Target, serine-protein kinase RsbW: MEDTRLDIAATAENLKEIRQFVRNYIDKCGGLDQYKDELVLAIDEACQNVVRHAYKDIKGEIALKLSFKNNEFIVTVEDDGTPAIPEKIKPRNLDDVKPGGLGTFFINQIMDSVSFQLSSPHWTNCLIMKKKIK

Starting antibody Fv, numbered sequentially along each chain: VH: EVKLVESGGGLVKLGGSLKLSCAASGFTFSSSRFSWVRQTPEKRLELVAAIGTSSSAIYYPDTVKGLFTISRDNAKNTLYLQMSRLKSEDTALYYCTRWSVDDDDPDNGPYWGQGTSVTVSS VL: DIVLTQSTSSLSASLGDRVTITCRASQDIYNKLSWYQQRPDGTVKLLIYYTSSLQSGVPSRFSGSGSGTDYSLTITNLEQEDIATYFCQQILSFFLFTFGGGTKLEIK

Predicted starting complex, target first:
């Protein structure tokens, strides 16, 4: 399946459009029906974290990239928000950057790999989530 | 080839208004981010406005917030800066800059136009 | 509010010389630092991005280095066309980028 990309303002109002974009991509991939609702949930929680935490006084953006190759679903969520606190950059997950905990729990239960980095040349924060489809 | 051509600069009286344009070609305008950067007579470079691929993702520094408005017209491949209530410290050379958002783009730096000069006189 | 300090505002050197221009950031910028050349006619050209990556078409006598808060641009074998002002820029966030004060290079 061809890789796809969505660049969109990081607002609560746009989360519905993000979910629909993800559903449409998953439908086009085929063979992902049993994973669809949980993949949408994981991506929705990741984007909610950007909306709540990444931007202060500015209306920022989310870059969402989706890939399905070799039975591996890969999601990249990027933003231009405040850089994550250094101790939260450790190769763990996003649960160290938020108070709620429940959304991060779902991401870690759904995805096989969740990593975070500051190394993108065009974006500040980069979250990468992967799931191997059997 | 990427081209950015600023226009609309000139002499304007204190308190006046001016609209700058940046005509762009040689890249996909709608998937680019843009900023206006000015160079003061003291040769300092300052960000004055930034706009994302979404027209609602916008930033202004406090020095121009409420006075300048950045906008983009994707159908015309044109970036704008509307300036209002101009002050002497707004005298500068105004550059348009274009930024890629694609991590696969081997050309990672912004492209700059030649600039358009704004002089605010009393 | 990331301040970049180029401690040298003006620099004079001879053809063939090696010069180093420094840039210090007020906080860690995670190697997201670029160097620009502004020629006397006002044209601005990217030289180095991501601390040490050479932009296409830029001569290899330009190089960048650094990490954390301390960065530098090195120009070797200076040529007449290197007469310019050199600016560093941090781009930790696209919406909040800032520039150094510039270093004017003259060749005698």
């Amino acid at each position: 399946m061809e890789d796809t990309r969505l660049d969109i303002a990081a607002t609560a109002e746009n989360l519905k459009e993000i979910r629909q974009f993800v559903r449409n991509y998953i439908d086009k991939c085929g063979g992902l029906d049993q994973y669809k609702d949980e993949l949408v949930l994981a991506i929705d929680e990741a984007c909610q974290n950007v909306v709540r935490h990444a931007y202060k006084d500015i209306k920022g953006e989310i870059a969402l990239k989706l890939s399905f190759k070799n039975n591996e679903f890969i999601v990249t969520v990027e933003d231009d928000g405040t850089p994550a606190i250094p101790e939260k950059i450790k190769p763990r997950n996003l649960d160290d950057v938020k108070p709620g905990g429940l959304g991060t729990f779902f991401i870690n239960q759904i995805m096989d790999s969740v990593s975070f980095q500051l190394s993108s040349p065009h974006w500040t924060n980069c979250l990468i989530m992967k799931k191997k489809i059997k | 080839e990427v081209k950015l051509v600023e226009s609309g600069g000139g002499l304007v009286k204190l308190g006046g208004s001016l609209k700058l344009s940046c005509a762009a070609s040689g890249f996909t305008f709608s998937s680019s981010r843009f900023s206006w950067v000015r160079q003061t007579p003291e040769k300092r470079l300052e960000l004055v406005a930034a706009i994302g691929t979404s027209s609602s993702a916008i930033y202004y520094p406090d020095t121009v917030k409420g006075l300048f408005t950045i906008s983009r017209d994707n159908a015309k491949n044109t970036l704008y800066l509307q300036m209002s209530r101009l002050k002497s410290e707004d005298t500068a050379l105004y550059y348009c800059t274009r930024w890629s958002v694609d991590d696969d783009d081997p050309d990672n730096g912004p492209y700059w136009g030649q600039g358009t000069s704004v002089t605010v006189s009393s | 509010d990331i301040v970049l300090t180029q401690s040298t505002s003006s620099l004079s050197a001879s053809l063939g010389d090696r010069v180093t221009i420094t840039c210090r950031a007020s906080q860690d910028i995670y190697n997201k630092l670029s160097w620009y050349q502004q020629r006397p006619d006002g044209t601005v050209k990217l030289l180095i991005y991501y601390t040490s990556s050479l932009q296409s078409g830029v001569p290899s006598r330009f190089s960048g280095s650094g990490s954390g808060t301390d960065y530098s641009l090195t120009i070797t074998n200076l040529e007449q066309e290197d007469i310019a002002t050199y600016f560093c820029q941090q781009i930790l966030s696209f919406f909040l980028f800032t520039f150094g004060g510039g270093t004017k290079l003259e060749i005698k």

All structures and binding effects here were computed, not measured.

In trial 1, the effect of heavy-chain S54M+D102Y with light-chain K32S was much weaker predicted binding than the starting design's. The original residues had hydrogen-bonded to target Glu61, His122 and Trp123, respectively. The variant could not be placed reliably, so the cause remained unclear.

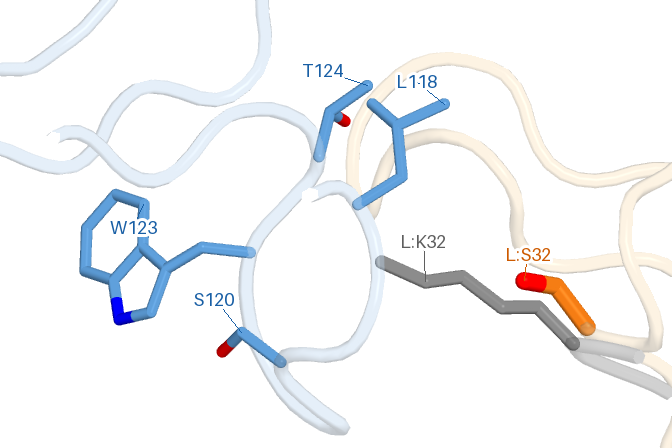
Light-chain K32S overlaid on the earlier pose, with the old side chain gray, the new one orange, and target Leu118, Ser120, Trp123 and Thr124 blue. Each close-up shows one of several predicted models, with close polar atoms joined by dashes; the text goes by what most predictions agree on, which may be fewer bonds.

With heavy-chain S56T in trial 2, the modelled complex stayed about as stable as before. Serine and threonine both only grazed target Ala9 and Lys59, apparently leaving the extra methyl group little to do. The mutation was not kept.

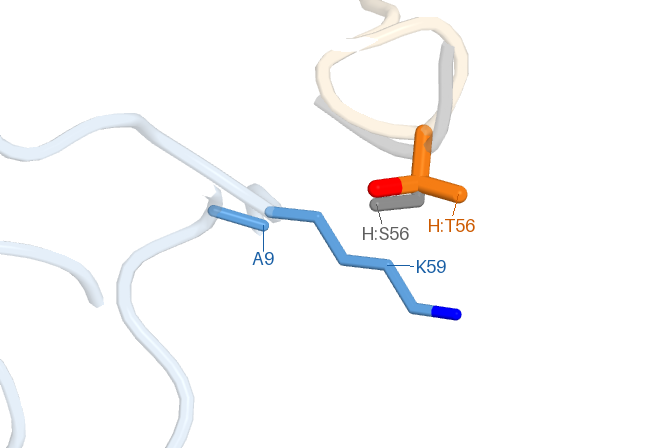
Heavy-chain S56T with target Ala9 and Lys59.

For the trial 3 variant, heavy-chain V101I+D105E with light-chain K32Y, predicted affinity fell sharply. Heavy-chain Val101 and light-chain Lys32 had both engaged target Trp123, while heavy-chain Asp105 had no lasting contact. Larger side chains may have crowded the tryptophan, but no dependable pose emerged to confirm this.

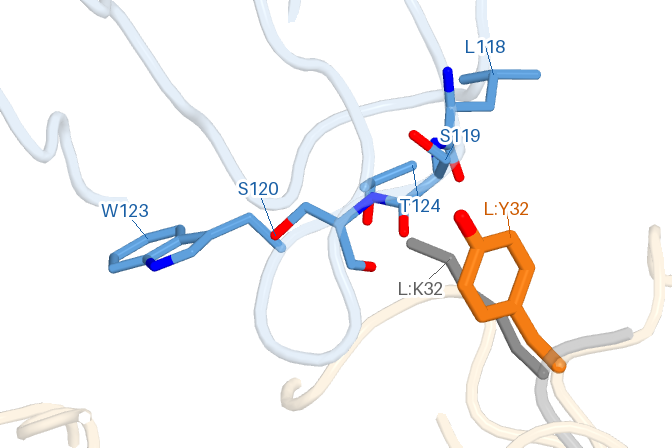
Light-chain K32Y overlaid on the earlier pose, near target Leu118, Ser120 and Trp123.

Following heavy-chain G52K+D103A with light-chain Y50L in trial 4, computed affinity decreased greatly. Heavy-chain Gly52 had skimmed target Glu61, heavy-chain Asp103 had formed a salt bridge with target Lys65, and light-chain Tyr50 had no regular partner. Alanine could not supply that bridge, and lysine may not have fitted glycine's space, but the new pose was too uncertain to tell.

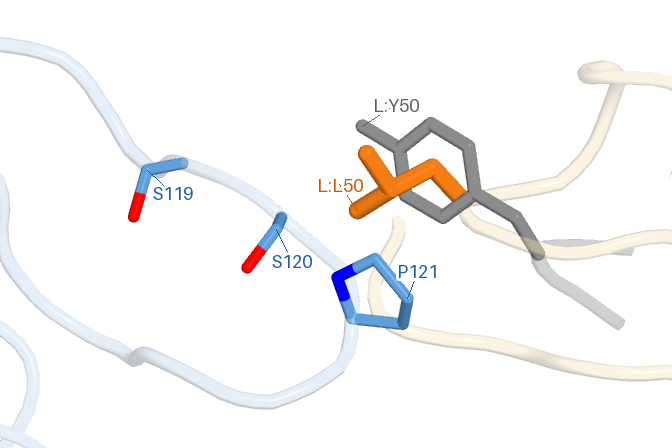
Light-chain Y50L with target Ser119, Ser120 and Pro121.

What heavy-chain V101T did in trial 5 was greatly boost predicted binding. This CDR-H3 residue kept its backbone hydrogen bonds to target Arg5 and Trp123 and still rested against the tryptophan. Threonine, shaped like valine but bearing a hydroxyl, added a hydrogen bond to Arg5. That may have helped, as may the new packing of light-chain Tyr50 against target Ser119 and light-chain Leu96 against target Tyr55 and Lys56. The variant replaced the starting design as the current lead.

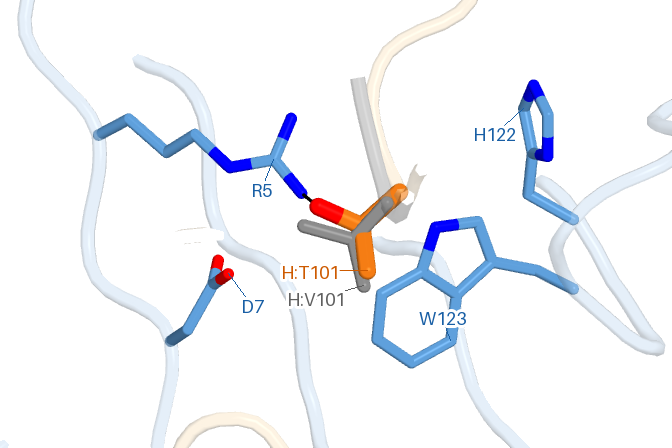
Heavy-chain V101T with target Arg5, Asp7, His122 and Trp123.

In trial 6, the effect of light-chain Y30F was weaker computed binding. Without its hydroxyl, this CDR-L1 ring touched target Pro83 and Pro86 as well as Leu118. However, light-chain Phe95 lost target Ile58, and light-chain Leu96 lost target Tyr55 and Lys56, which perhaps outweighed the gains.

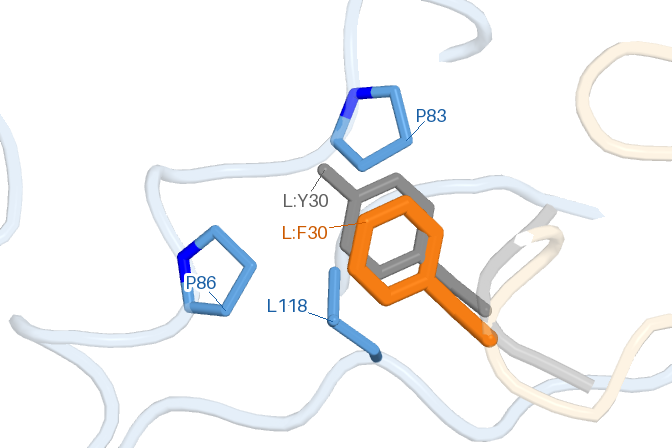
Light-chain Y30F with target Pro83, Pro86 and Leu118.

Owing to heavy-chain T101W in trial 7, the modelled complex weakened greatly. The residue left target Trp123 for Glu61, Ala63, Asp79 and Asp80, and the pose shifted. Heavy-chain Arg33 also lost its contacts with target His122 and Trp123. The indole was probably too bulky for the space threonine had filled.

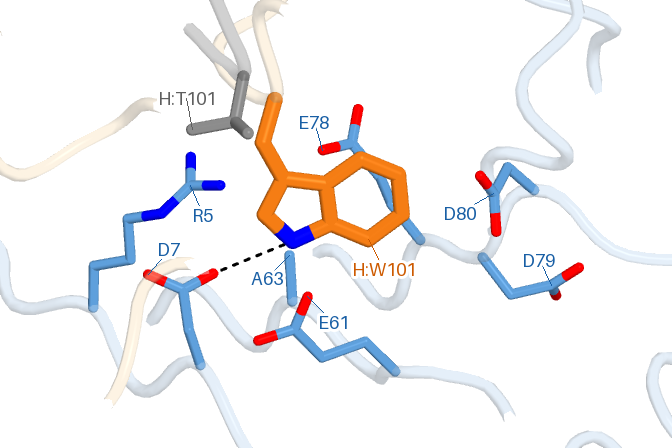
Heavy-chain T101W with target Arg5, Asp7, Glu61, Ala63 and Asp80.

For heavy-chain D102E with light-chain S93Q in trial 8, expected affinity stayed roughly level. The longer glutamate formed a salt bridge with target Arg5, which aspartate had hardly reached. Glutamine exchanged serine's contact with target Tyr55 for hydrogen bonds to the Asp80 and Gly81 backbone and nearby packing. The contacts did not explain the lack of benefit, and neither mutation was kept.

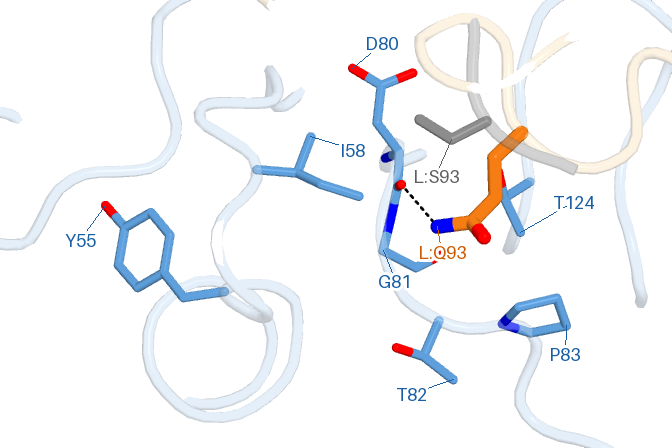
Light-chain S93Q with target Tyr55, Asp80, Gly81 and Pro83.

Following heavy-chain S31R+D102E with light-chain Y50S in trial 9, predicted affinity increased. Heavy-chain Glu102 formed salt bridges with target Arg5 and Lys65 and a backbone hydrogen bond to His122. Heavy-chain Arg31 came against target Arg5 despite their like charges, while light-chain Ser50 largely gave up tyrosine's contact with target Ser119. The salt bridges were a plausible cause, though no mutation was isolated. All three entered the current lead.

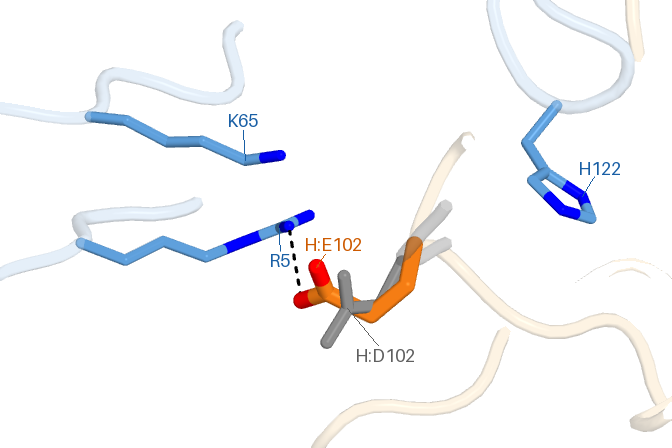
Heavy-chain D102E with target Arg5, Lys65 and His122.

What heavy-chain D103P did in trial 10 was reduce computed binding. Proline removed a negative charge near target Glu78 but only brushed Arg5 and His122. Heavy-chain Thr101 lost its side-chain bond to target Arg5, and light-chain Lys32 traded bonds to the target backbone at Leu118 and Ser120 for Ser119. Proline's rigidity may have disturbed CDR-H3 and its neighbours.

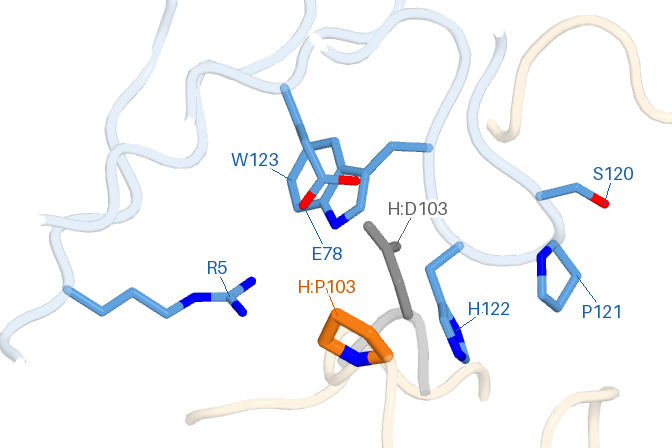
Heavy-chain D103P with target Arg5, Glu78 and His122.

In trial 11, the effect of heavy-chain T53V+S54D was stronger predicted binding. Both CDR-H2 positions kept their backbone hydrogen bonds to target Glu61. Valine gave up threonine's side-chain bond to Glu61 and settled against target Asp7, while aspartate lay against target Ile8 and Ala9 and hydrogen-bonded to the Ala9 backbone. A closer fit along this strand may have outweighed the lost side-chain bond from heavy-chain Thr101 to target Arg5. The pair joined the current lead.

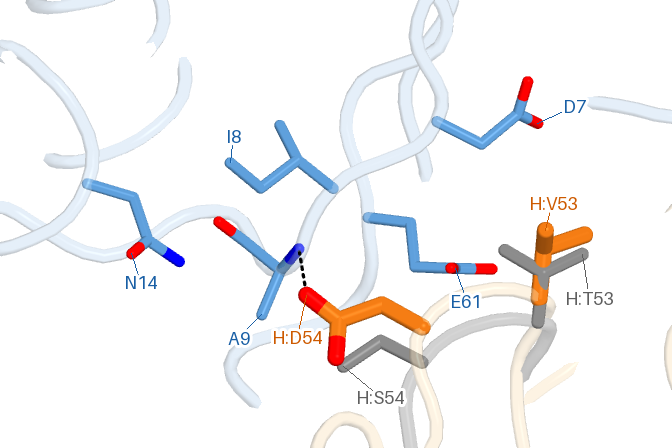
Heavy-chain T53V+S54D with target Asp7, Ile8, Ala9 and Glu61.

Owing to heavy-chain R33A with light-chain K32R+L92Y in trial 12, the predicted complex weakened severely. Heavy-chain Arg33 had paired with target Glu61 and Asp80, light-chain Lys32 had bonded to the target backbone at Leu118, Ser120 and Trp123, and light-chain Leu92 had nestled against target Tyr55 and Pro83. Losing the salt bridges was probably costly, but without a trustworthy pose the cause stayed open.

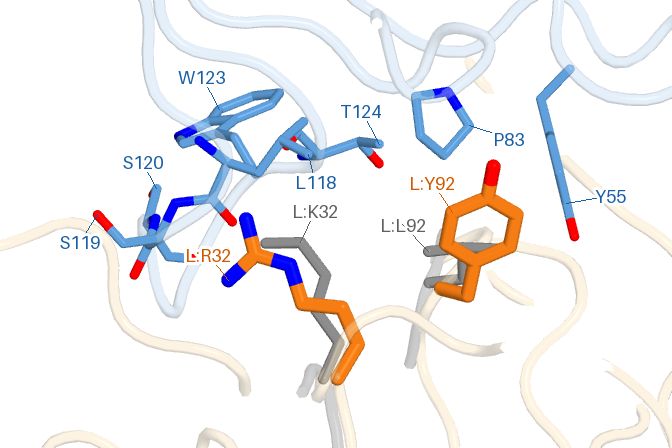
Light-chain K32R+L92Y overlaid on the earlier pose, near target Tyr55, Pro83, Leu118 and Trp123.

For heavy-chain V53T+A57S in trial 13, expected affinity fell relative to the current lead. Threonine regained its side-chain bond to target Glu61 but lost Asp7, and serine kept alanine's contact with target Glu61 but lost Ala9. Together, these changes suggested that nonpolar packing served better here than added hydroxyls.

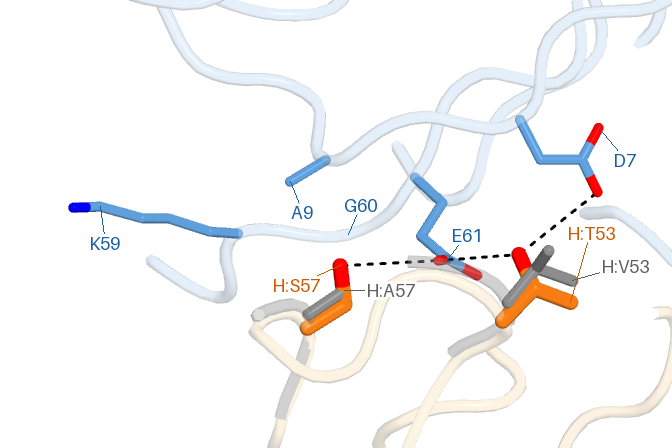
Heavy-chain V53T+A57S with target Asp7, Ala9 and Glu61.

Following light-chain K32Y+F95R in trial 14, computed affinity decreased steeply. Tyrosine bonded to the target backbone at Thr124 but lost lysine's bonds to Leu118, Ser120 and Trp123. Arginine formed salt bridges with target Glu61 and Asp80, where phenylalanine had packed, while heavy-chain Arg33 lost its own bridge to Glu61. The arginines may have competed for the same acids.

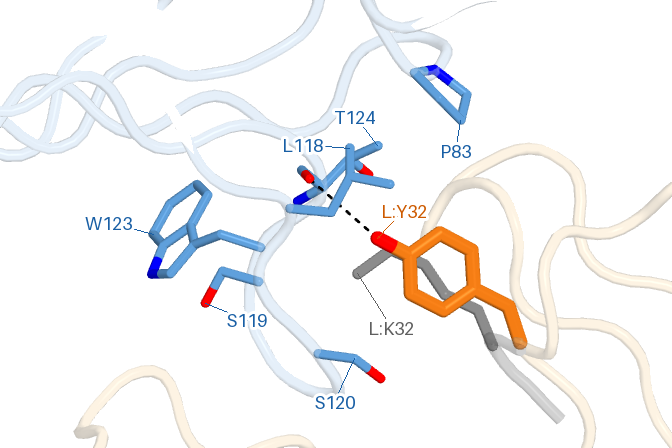
Light-chain K32Y with target Leu118, Ser120, Trp123 and Thr124.

What heavy-chain S56R+T101N with light-chain Y49F did in trial 15 was reduce predicted binding. Arginine newly reached target Asn14 and Glu17, asparagine kept threonine's contacts and bonded to target Asp7, and phenylalanine still lay against target Pro121. However, heavy-chain Glu102 lost its packing against target Arg5 and its bond to His122, and light-chain Tyr30 lost target Leu118. These indirect losses may have dominated, and the mutations were dropped.

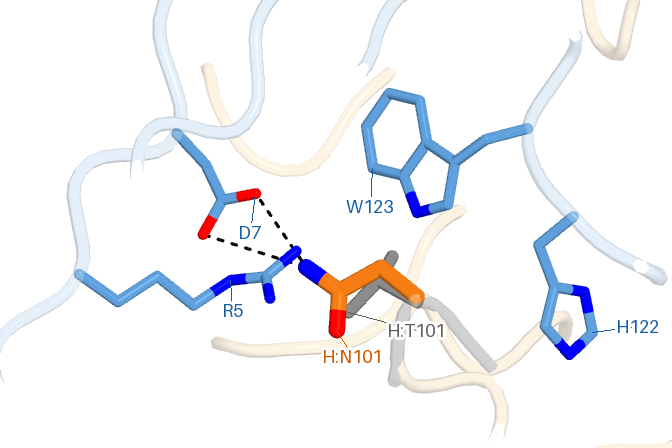
Heavy-chain T101N with target Arg5, Asp7, His122 and Trp123.

The best design carried heavy-chain S31R+T53V+S54D+V101T+D102E with light-chain Y50S. Its interface was modelled confidently, and it was predicted to bind far better than the start.

Final sequence: VH: EVKLVESGGGLVKLGGSLKLSCAASGFTFSRSRFSWVRQTPEKRLELVAAIGVDSSAIYYPDTVKGLFTISRDNAKNTLYLQMSRLKSEDTALYYCTRWSTEDDDPDNGPYWGQGTSVTVSS VL: DIVLTQSTSSLSASLGDRVTITCRASQDIYNKLSWYQQRPDGTVKLLIYSTSSLQSGVPSRFSGSGSGTDYSLTITNLEQEDIATYFCQQILSFFLFTFGGGTKLEIK

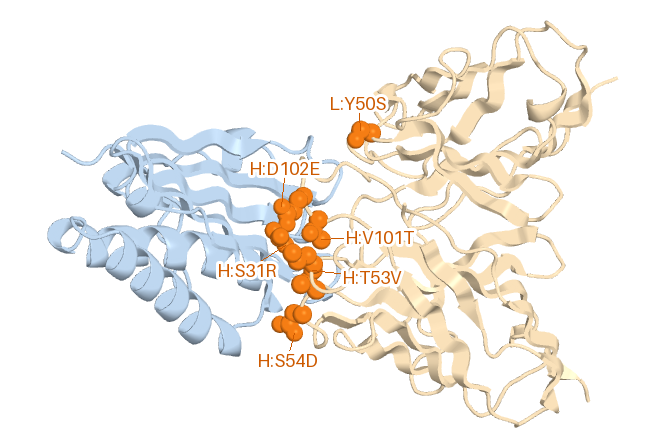
The final complex, with the target pale blue, the binder pale orange and side chains that differ from the start as orange spheres.

Overall, the predictions favored a compact threonine at heavy-chain 101, beside target Arg5 and Trp123. As parts of combined changes, they also favored heavy-chain Glu102 reaching toward target Arg5, small nonpolar heavy-chain Val53 and Ala57 along the target's Asp7 to Ala9 strand, and heavy-chain Asp54 accepting a hydrogen bond from its backbone. The interface further rested on positive side chains, with heavy-chain Arg33 facing target Glu61 and Asp80 and light-chain Lys32 holding the target's Leu118 to Trp123 loop. Hydrophobic light-chain Leu92, Phe95 and Leu96 covered target Tyr55, Ile58 and Pro83.

The predictions disfavored tryptophan at heavy-chain 101, proline at heavy-chain 103 and phenylalanine at light-chain 30. Every variant that replaced light-chain Lys32 also fared far worse, though always alongside other mutations. New contacts, even salt bridges, often brought no predicted benefit when established ones were displaced.